Side-chain edits in a minibinder against a Trichoderma tautomerase-like protein

The target is a tautomerase cis-CaaD-like domain-containing protein from Trichoderma, and the sequence shown may be one domain of it. Its site pairs a charged helical surface with neighbouring loops that carry aromatic side chains. All structures and outcomes here are computed, so every effect on binding is a prediction rather than a measurement.

Target sequence: MPTYVVTASKNALSPEAKQALARVITATHCEDSNIPFYLCQVVFQDVEPTQQFLNAEPVTVDQIWVRGDVRAGRSEEQKTRIIERIVREGSQVTGVSESKFWVYICDIPRMAEYGRILGPPGSEPEFIANLPADVRARFNIS

Starting binder, 69 residues: DSYLSEEDKAFLRARARAAIERYRELKAEGGEAAEKEIEDLEYYMENSQLKILRGKDPDELEAKLKASE

Predicted complex (target, then binder):
């Protein structure tokens, strides 16, 4: 039940690469958490080339930052698996070297999705069962 | 699986093929680092969002992939 934000320089990722990376992130998190894809959001933020600095210098090569705001309560092992797979498969689908990926998971103690407050990890079946009718129709949820 | 588009299902099948291929490479390589990555791959193969593709045995998963196409 996360939002992942991918920050990179404008034109670092083609539209096709963005779609592929969004799928990698979504599938990785949803497999680890046993949740459906519609509980995972991915947002891309393009920055102008002069607005990203590394080593106090403007970034002149691809530099990908993935920050996941994730419901708190997962083990450190779970978070490490998510991070490692995003780096590995994200590199594979984008063609950007693993060394250019910075991937963070930030634990969020309180959040709402679809206008509803989330319970702790493991409470997803109850959350899904109580989704609003318009959300259920939007994603063809029984 | 009702929420998965055909494009998402195709992606998940491709992801499973890559996992099987990587699993076999790691088994051939051996070593502590390979064993750790194998454990992670087994976890992901067991938890595929496409339920028909769940399992730890690469030969069984490959057969399921062929049958699903």
């Amino acid at each position: 039940m996360p939002t992942y934000v991918v920050t990179a320089s404008k034109n670092a990722l083609s539209p096709e690469a963005k779609q592929a990376l969004a799928r990698v992130i979504t599938a990785t998190h949803c497999e680890d958490s046993n949740i459906p894809f519609y509980l995972c959001q991915v947002v891309f933020q393009d920055v102008e080339p002069t607005q990203q600095f590394l080593n106090a210098e403007p970034v002149t090569v691809d530099q990908i930052w993935v920050r996941g705001d994730v419901r708190a309560g997962r083990s450190e092992e779970q978070k490490t698996r998510i991070i490692e797979r995003i780096v590995r498969e994200g590199s594979q689908v984008t063609g950007v070297s693993e060394s250019k990926f910075w991937v963070y998971i930030c634990d969020i103690p309180r959040m709402a999705e679809y206008g509803r407050i989330l319970g702790p990890p493991g409470s997803e079946p109850e959350f899904i069962a109580n989704l609003p009718a318009d959300v259920r129709a939007r994603f063809n949820i029984s | 699986d009702s929420y998965l588009s055909e494009e998402d299902k195709a992606f998940l099948r491709a992801r499973a093929r890559a996992a099987i291929e990587r699993y076999r490479e790691l088994k051939a390589e051996g070593g502590e680092a390979a064993e750790k990555e194998i454990e992670d791959l087994e976890y992901y193969m067991e938890n595929s969002q496409l339920k028909i593709l769940r399992g730890k045995d690469p030969d069984e998963l490959e057969a399921k992939l062929k049958a699903s196409e």

On the target, the helical part of the site includes the acidic E31, D32 and E89, the basic R23, R81 and R85, and the nonpolar V24 and A27. The loops contribute N34 to Y38 and F139 to I141. The binder meets this surface with its N-terminal loop, two helices and the loop after helix 2. Each trial edits the working design, meaning the best binder so far, and is compared with it.

Trial 1. F11L replaces a phenylalanine in binder helix 1 that rests against target R23 and V24. The variant is predicted to bind worse, and F11 stays. It cannot be placed reliably on the target, so its contacts are unknown. Leucine may cover this patch less fully than the broad aromatic ring does.

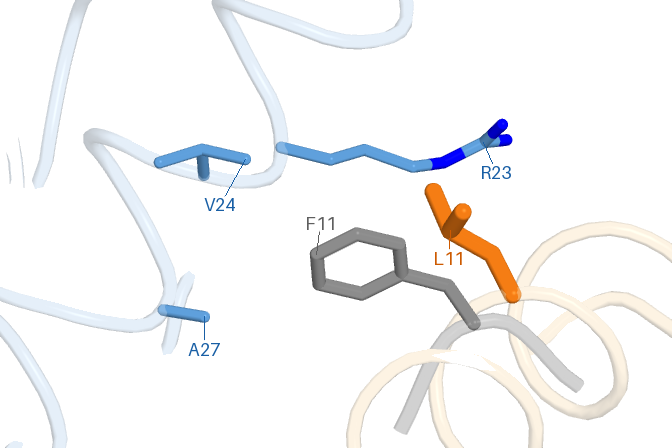
F11L overlaid on the working design's pose, with the old side chain gray, the new one orange and target R23, V24 and A27 blue. Each close-up shows one of several predicted models, with close polar atoms joined by dashes; some don't hold up in repeat predictions, and the text doesn't count them.

Trial 2. Y43R changes a tyrosine in binder helix 2 that lies against target D32 and R81, hydrogen-bonding to R81 and to the D32 backbone. The edited binder is predicted to bind better and becomes the working design. R43 keeps the backbone bond and adds a salt bridge to D32, which probably outweighs its closeness to the positive R81. Elsewhere, binder Y3 reaches target F139, and binder N47 gains contact with target N34 and a bond to the E31 backbone.

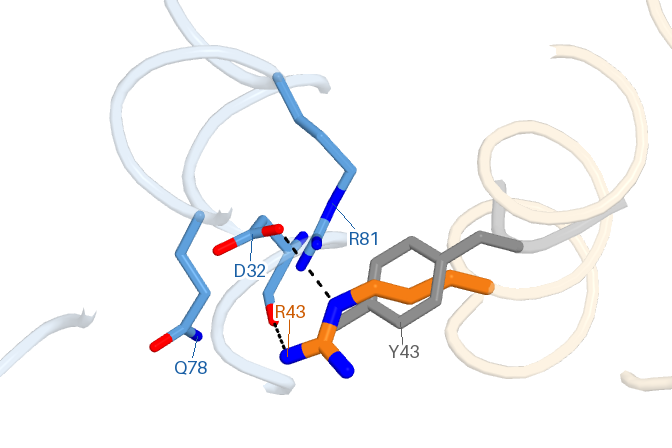
Y43R with target D32, Q78 and R81.

Trial 3. Q49D alters the loop after binder helix 2, where glutamine hydrogen-bonds to the backbone of target I35 and touches P36 and F37. The variant is predicted to bind far worse and is dropped. No dependable bound arrangement emerges. A likely cause is that aspartate cannot donate a hydrogen bond as an amide can, and would bring a negative charge near backbone carbonyls.

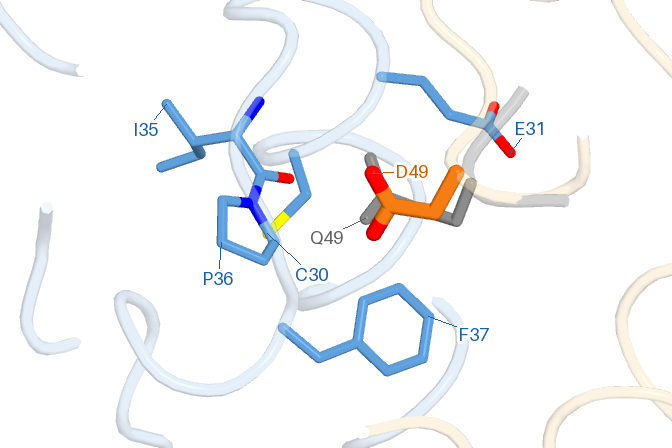
Q49D overlaid on the working design's pose, with target I35, P36 and F37.

Trial 4. R15H replaces an arginine in binder helix 1 that forms salt bridges with target E31 and E89, hydrogen-bonds to T28 and lies along A27 and E31, near the like-charged R85. With histidine, the design is predicted to bind far worse, so R15 is retained. The variant's placement is uncertain, but a short, mostly neutral histidine is unlikely to engage both glutamates.

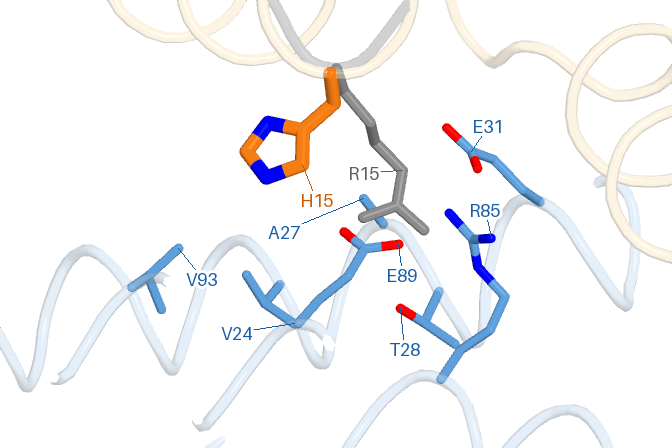
R15H overlaid on the working design's pose, with target A27, T28, E31 and E89.

Trial 5. R15M puts methionine in place of the same arginine, which links target E31 and E89. This variant is also predicted to bind far worse and is set aside. It has no well-defined position on the target. Methionine offers a long, flexible chain without the charged tip, which suggests that nonpolar contact alone is insufficient here.

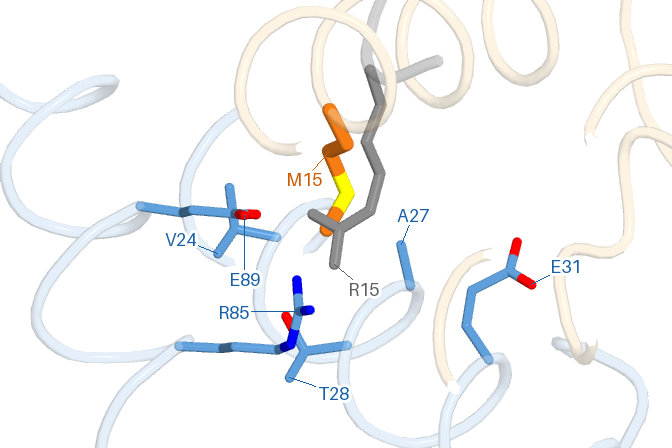
R15M with target A27, T28, E31 and E89.

Trial 6. Y44R changes a tyrosine in binder helix 2 that sits against target E31, D32 and R85. The result is predicted to bind better, and the edit is carried forward with Y43R. R44 still touches E31 and R85 and forms salt bridges with target E31 and E89. Binder D40 gains a bridge to target R85, while binder R15 loses its bond to target T28 but is no longer close to R85. The added charge pairs plausibly outweigh repulsion between the new arginine and R85.

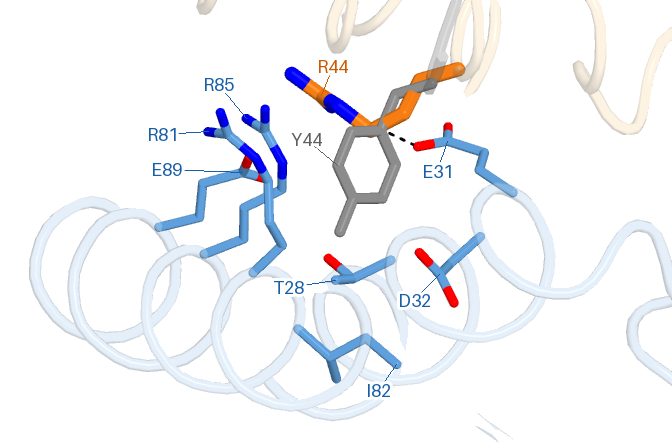
Y44R with target E31, D32, R85 and E89.

Trial 7. D8T replaces the aspartate in binder helix 1 that pairs with target R23. The threonine variant is predicted to bind worse, and D8 remains. T8 touches target F37 but makes no salt bridge, and that contact apparently does not repay the lost charge pair.

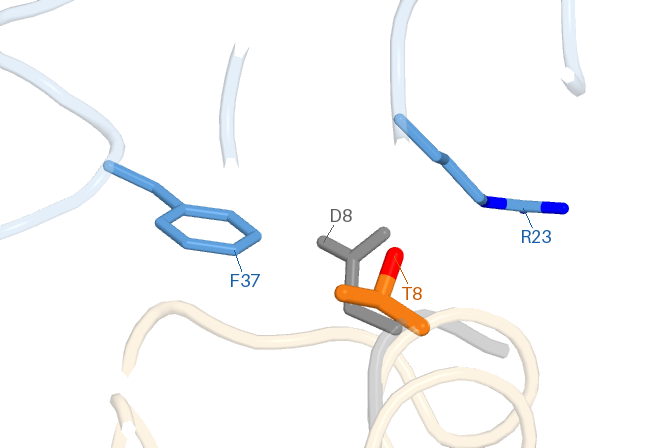
D8T with target R23 and F37.

Trial 8. R44L substitutes leucine for the binder arginine that now bridges target E31 and E89 beside R85. The variant is predicted to bind far worse, leaving R44 in place. Its modelled complex is too uncertain to describe. Leucine has neither the reach nor the polar end of arginine or tyrosine, and probably suits these charged surroundings poorly.

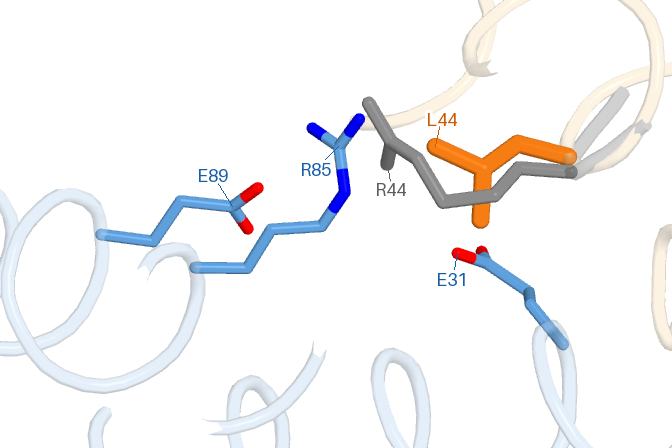
R44L overlaid on the working design's pose, with target E31, R85 and E89.

Trial 9. L4F enlarges a leucine in the binder's N-terminal loop that leans on target F37. With this edit the design is predicted to bind far worse, so L4 is kept. F4 still meets F37, and binder R15 regains its bond to target T28. However, binder S2 loses its contact and backbone hydrogen bond with target N140, and binder Y3 leaves target P36. The larger ring may push the loop out of position.

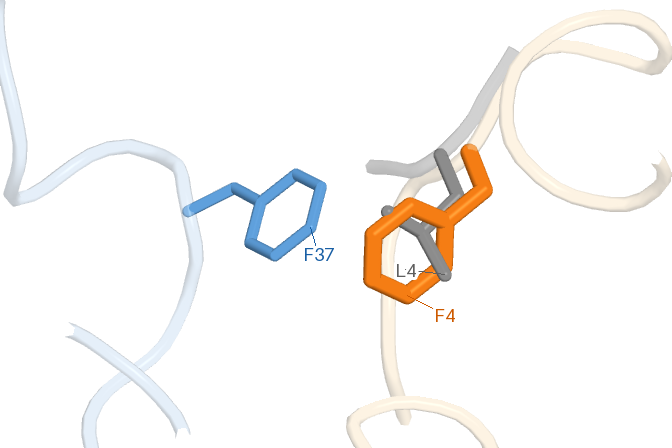
L4F with target F37.

Trial 10. L12Q puts an amide in binder helix 1, where leucine also contacts target F37. The variant is predicted to bind worse and is not kept. Q12 still touches F37, but nearby contacts shift: binder F11 trades target A27 for A20, and binder R15 no longer lies against target E31. A polar side chain is probably a poorer partner for the F37 ring.

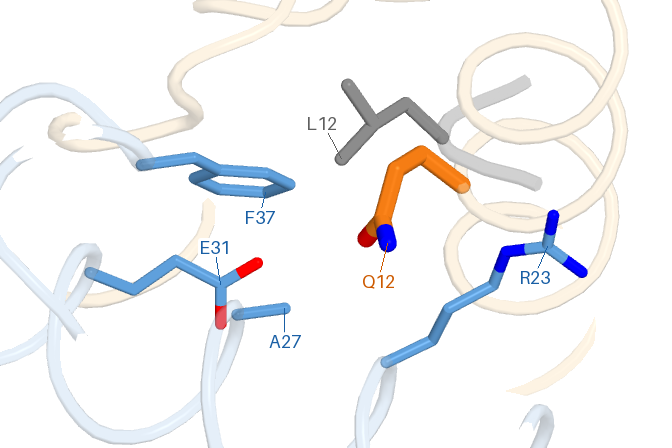
L12Q with target R23, A27, E31 and F37.

Trial 11. Y3L replaces the tyrosine in the binder's N-terminal loop that spans target P36, F37, Y38 and F139. The leucine version is predicted to bind far worse, and Y3 stays. L3 touches only target N140, while binder S2 loses its hold on N140 and binder L4 leaves target F37. The tyrosine ring appears to seat the whole loop against this aromatic cluster.

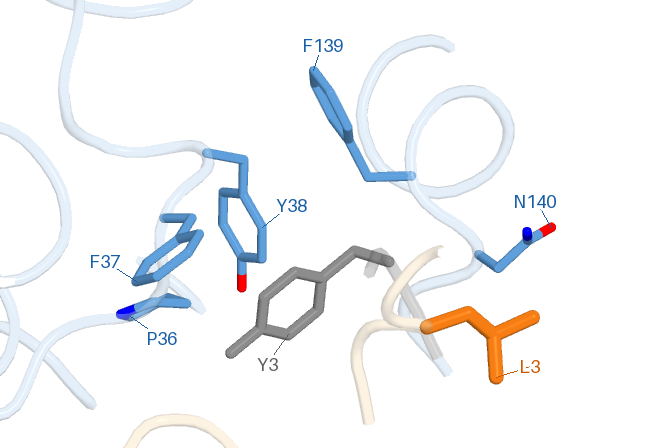
Y3L with target P36, F37, Y38, F139 and N140.

Trial 12. K36R exchanges one basic residue for another in binder helix 2, where the lysine has no persistent contact with the target. The variant is predicted to bind about as well, and the working design keeps K36. Arginine finds no lasting partner either, which likely explains the unchanged outcome.

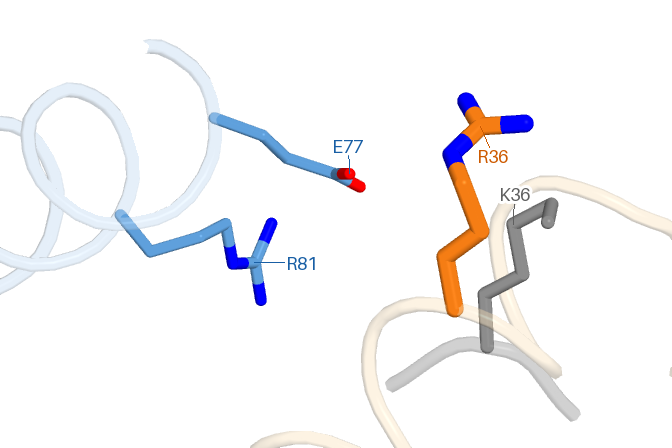
K36R with target E77 and R81.

Trial 13. Q49N shortens the binder glutamine that at this stage hydrogen-bonds to the backbone of target I35 and F37 and rests on P36 and F37. The shorter version is predicted to bind better, and Q49N joins the working design. N49 makes the same contacts, so they do not explain the gain. One possibility is that an amide with fewer rotatable bonds gives up less freedom on binding.

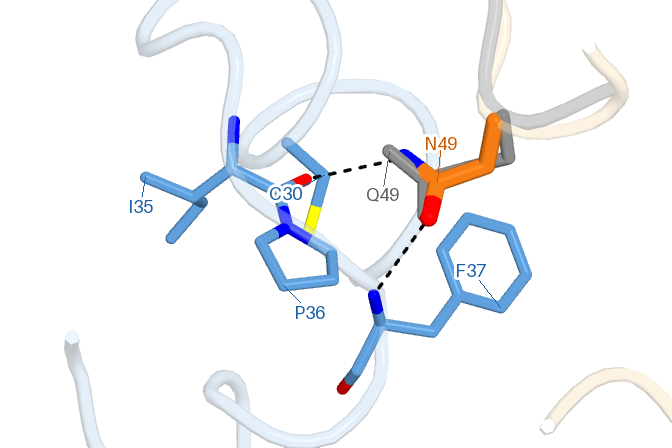
Q49N with target C30, I35, P36 and F37.

Trial 14. L4Y places tyrosine at the binder loop position where leucine touches target F37. It is predicted to bind far worse and is discarded. Y4 keeps the F37 contact, and binder R54 gains a hydrogen bond to target N34. Meanwhile, binder S2 and Y3 no longer lie against target N140 and F37, respectively, and binder R43 loses its bridge to target D32. As with phenylalanine, the ring seems too bulky for this spot.

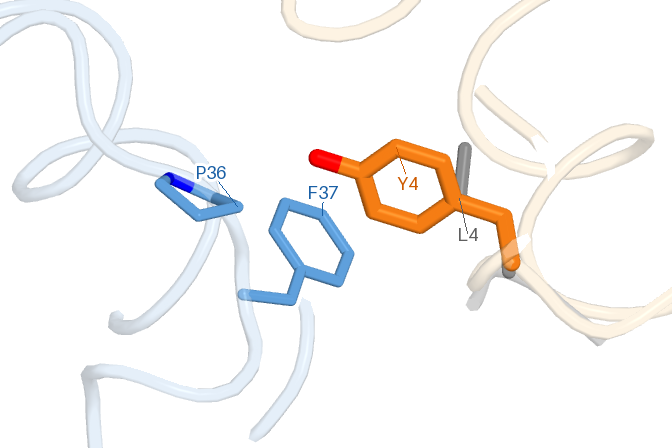
L4Y with target P36 and F37.

Trial 15. R43W replaces the binder arginine that pairs with target D32 near R81. Tryptophan gives a design predicted to bind far worse, so R43 is retained. W43 lies against target D32 and R85 without a salt bridge. Binder K36 gains a bridge to target E84, but binder D40 loses one to target R81, and binder R15 and R44 no longer rest on target E31. Together with the earlier tyrosine, this suggests that positive charge serves better here than aromatic surface.

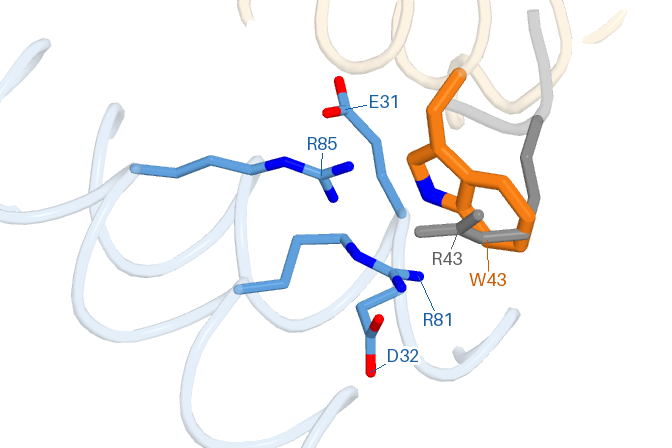
R43W with target E31, D32, R81 and R85.

Trial 16. N49P introduces proline where the binder asparagine bonds to the backbone of target I35 and F37 and touches P36 and F37. The variant is predicted to bind worse, and N49 stays. P49 retains only nonpolar contact with F37, although binder R54 gains a hydrogen bond to target N34. Losing the amide's backbone bonds is the likely cost.

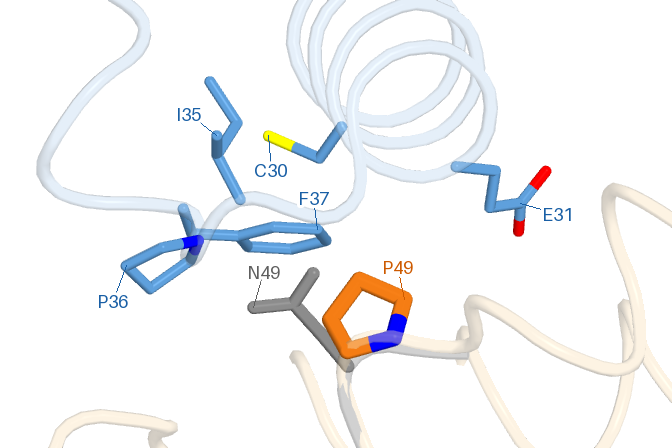
N49P with target I35, P36 and F37.

Trial 17. N49Y puts tyrosine in place of the same asparagine, beside target I35, P36 and F37. This design is predicted to bind far worse and is not adopted. Y49 hydrogen-bonds to the backbone of target C30 and I35 and spreads over C30, E31, I35, P36 and F37, but lacks the bond to the F37 backbone. These broader contacts do not readily explain so large a drop, though the ring may fit awkwardly where a small amide sits easily.

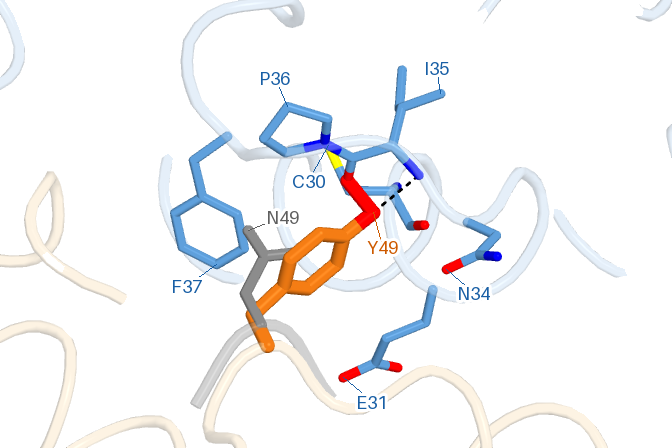
N49Y with target C30, E31, I35, P36 and F37.

Trial 18. K36I gives binder helix 2 a branched nonpolar residue where lysine now just grazes target E77. Predicted binding is essentially unchanged, and K36 is kept. I36 only brushes target R81. Binder R43 gains a bond to the backbone of target D32 while binder D40 loses its bridge to target R81, and these changes may offset each other.

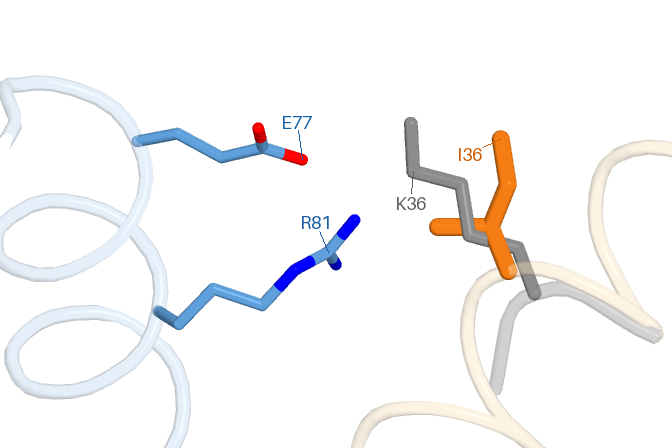
K36I with target E77 and R81.

Trial 19. N47L replaces an asparagine in binder helix 2 that touches target E31 and N34 and hydrogen-bonds to the E31 backbone. The variant is predicted to bind worse, so N47 remains. L47 touches both residues but cannot form that bond, and binder D40 loses its bridge to target R81. Since the two side chains are similar in size, the amide is probably what matters.

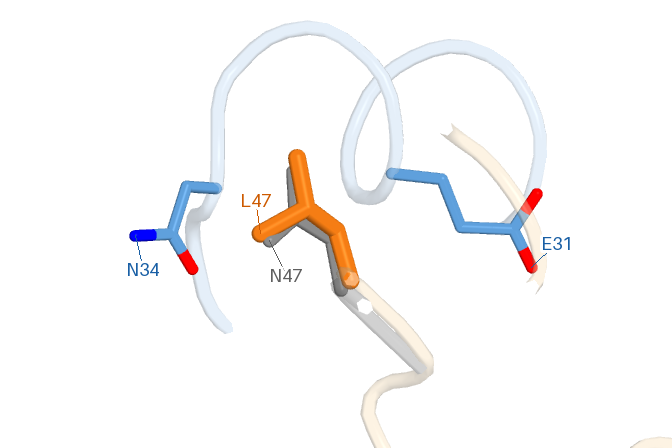
N47L with target E31 and N34.

The best design overall is the one from trial 13, carrying Y43R/Y44R/Q49N. It is predicted to bind far better than the starting binder, and its interface is modelled with confidence.

Final binder sequence: DSYLSEEDKAFLRARARAAIERYRELKAEGGEAAEKEIEDLERRMENSNLKILRGKDPDELEAKLKASE

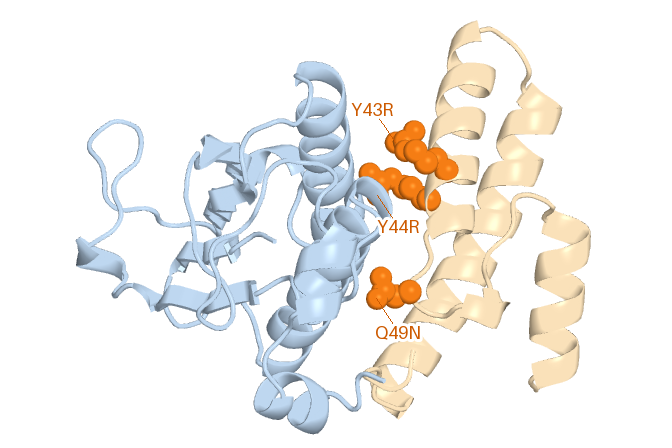
The whole final complex, with the target pale blue, the binder pale orange and the side chains of Y43R/Y44R/Q49N as orange spheres.

Against the target's charged helices, the predictions favor arginine at binder positions 15, 43 and 44. In the final model, R15 pairs with target E31 and E89, and R43 with target D32. Binder R44 has shifted to pair with D32 as well and bonds to the backbone of target T28, so its exact partner is less certain than its acidic surroundings. Binder acids answer the flanking positive charges: D8 meets target R23, D40 meets target R81 and R85, and E37 meets target R88, although only D8 is tested by an edit.

For the nonpolar contacts, the predictions favor an aromatic ring at binder position 3 against target P36, F37, Y38 and F139, and another at position 11 against target R23, V24 and A27. Leucines at binder positions 4 and 12 suit target F37. Small neutral amides at binder positions 47 and 49 supply hydrogen bonds to the target backbone, while position 36 makes little difference with the residues tried.

The predictions argue against aromatic bulk at binder positions 4, 43 and 49, leucine in place of the rings at 3 and 11, and a polar residue at 12. They also disfavor removing the charges at 8, 15, 43 and 44 or the amides at 47 and 49.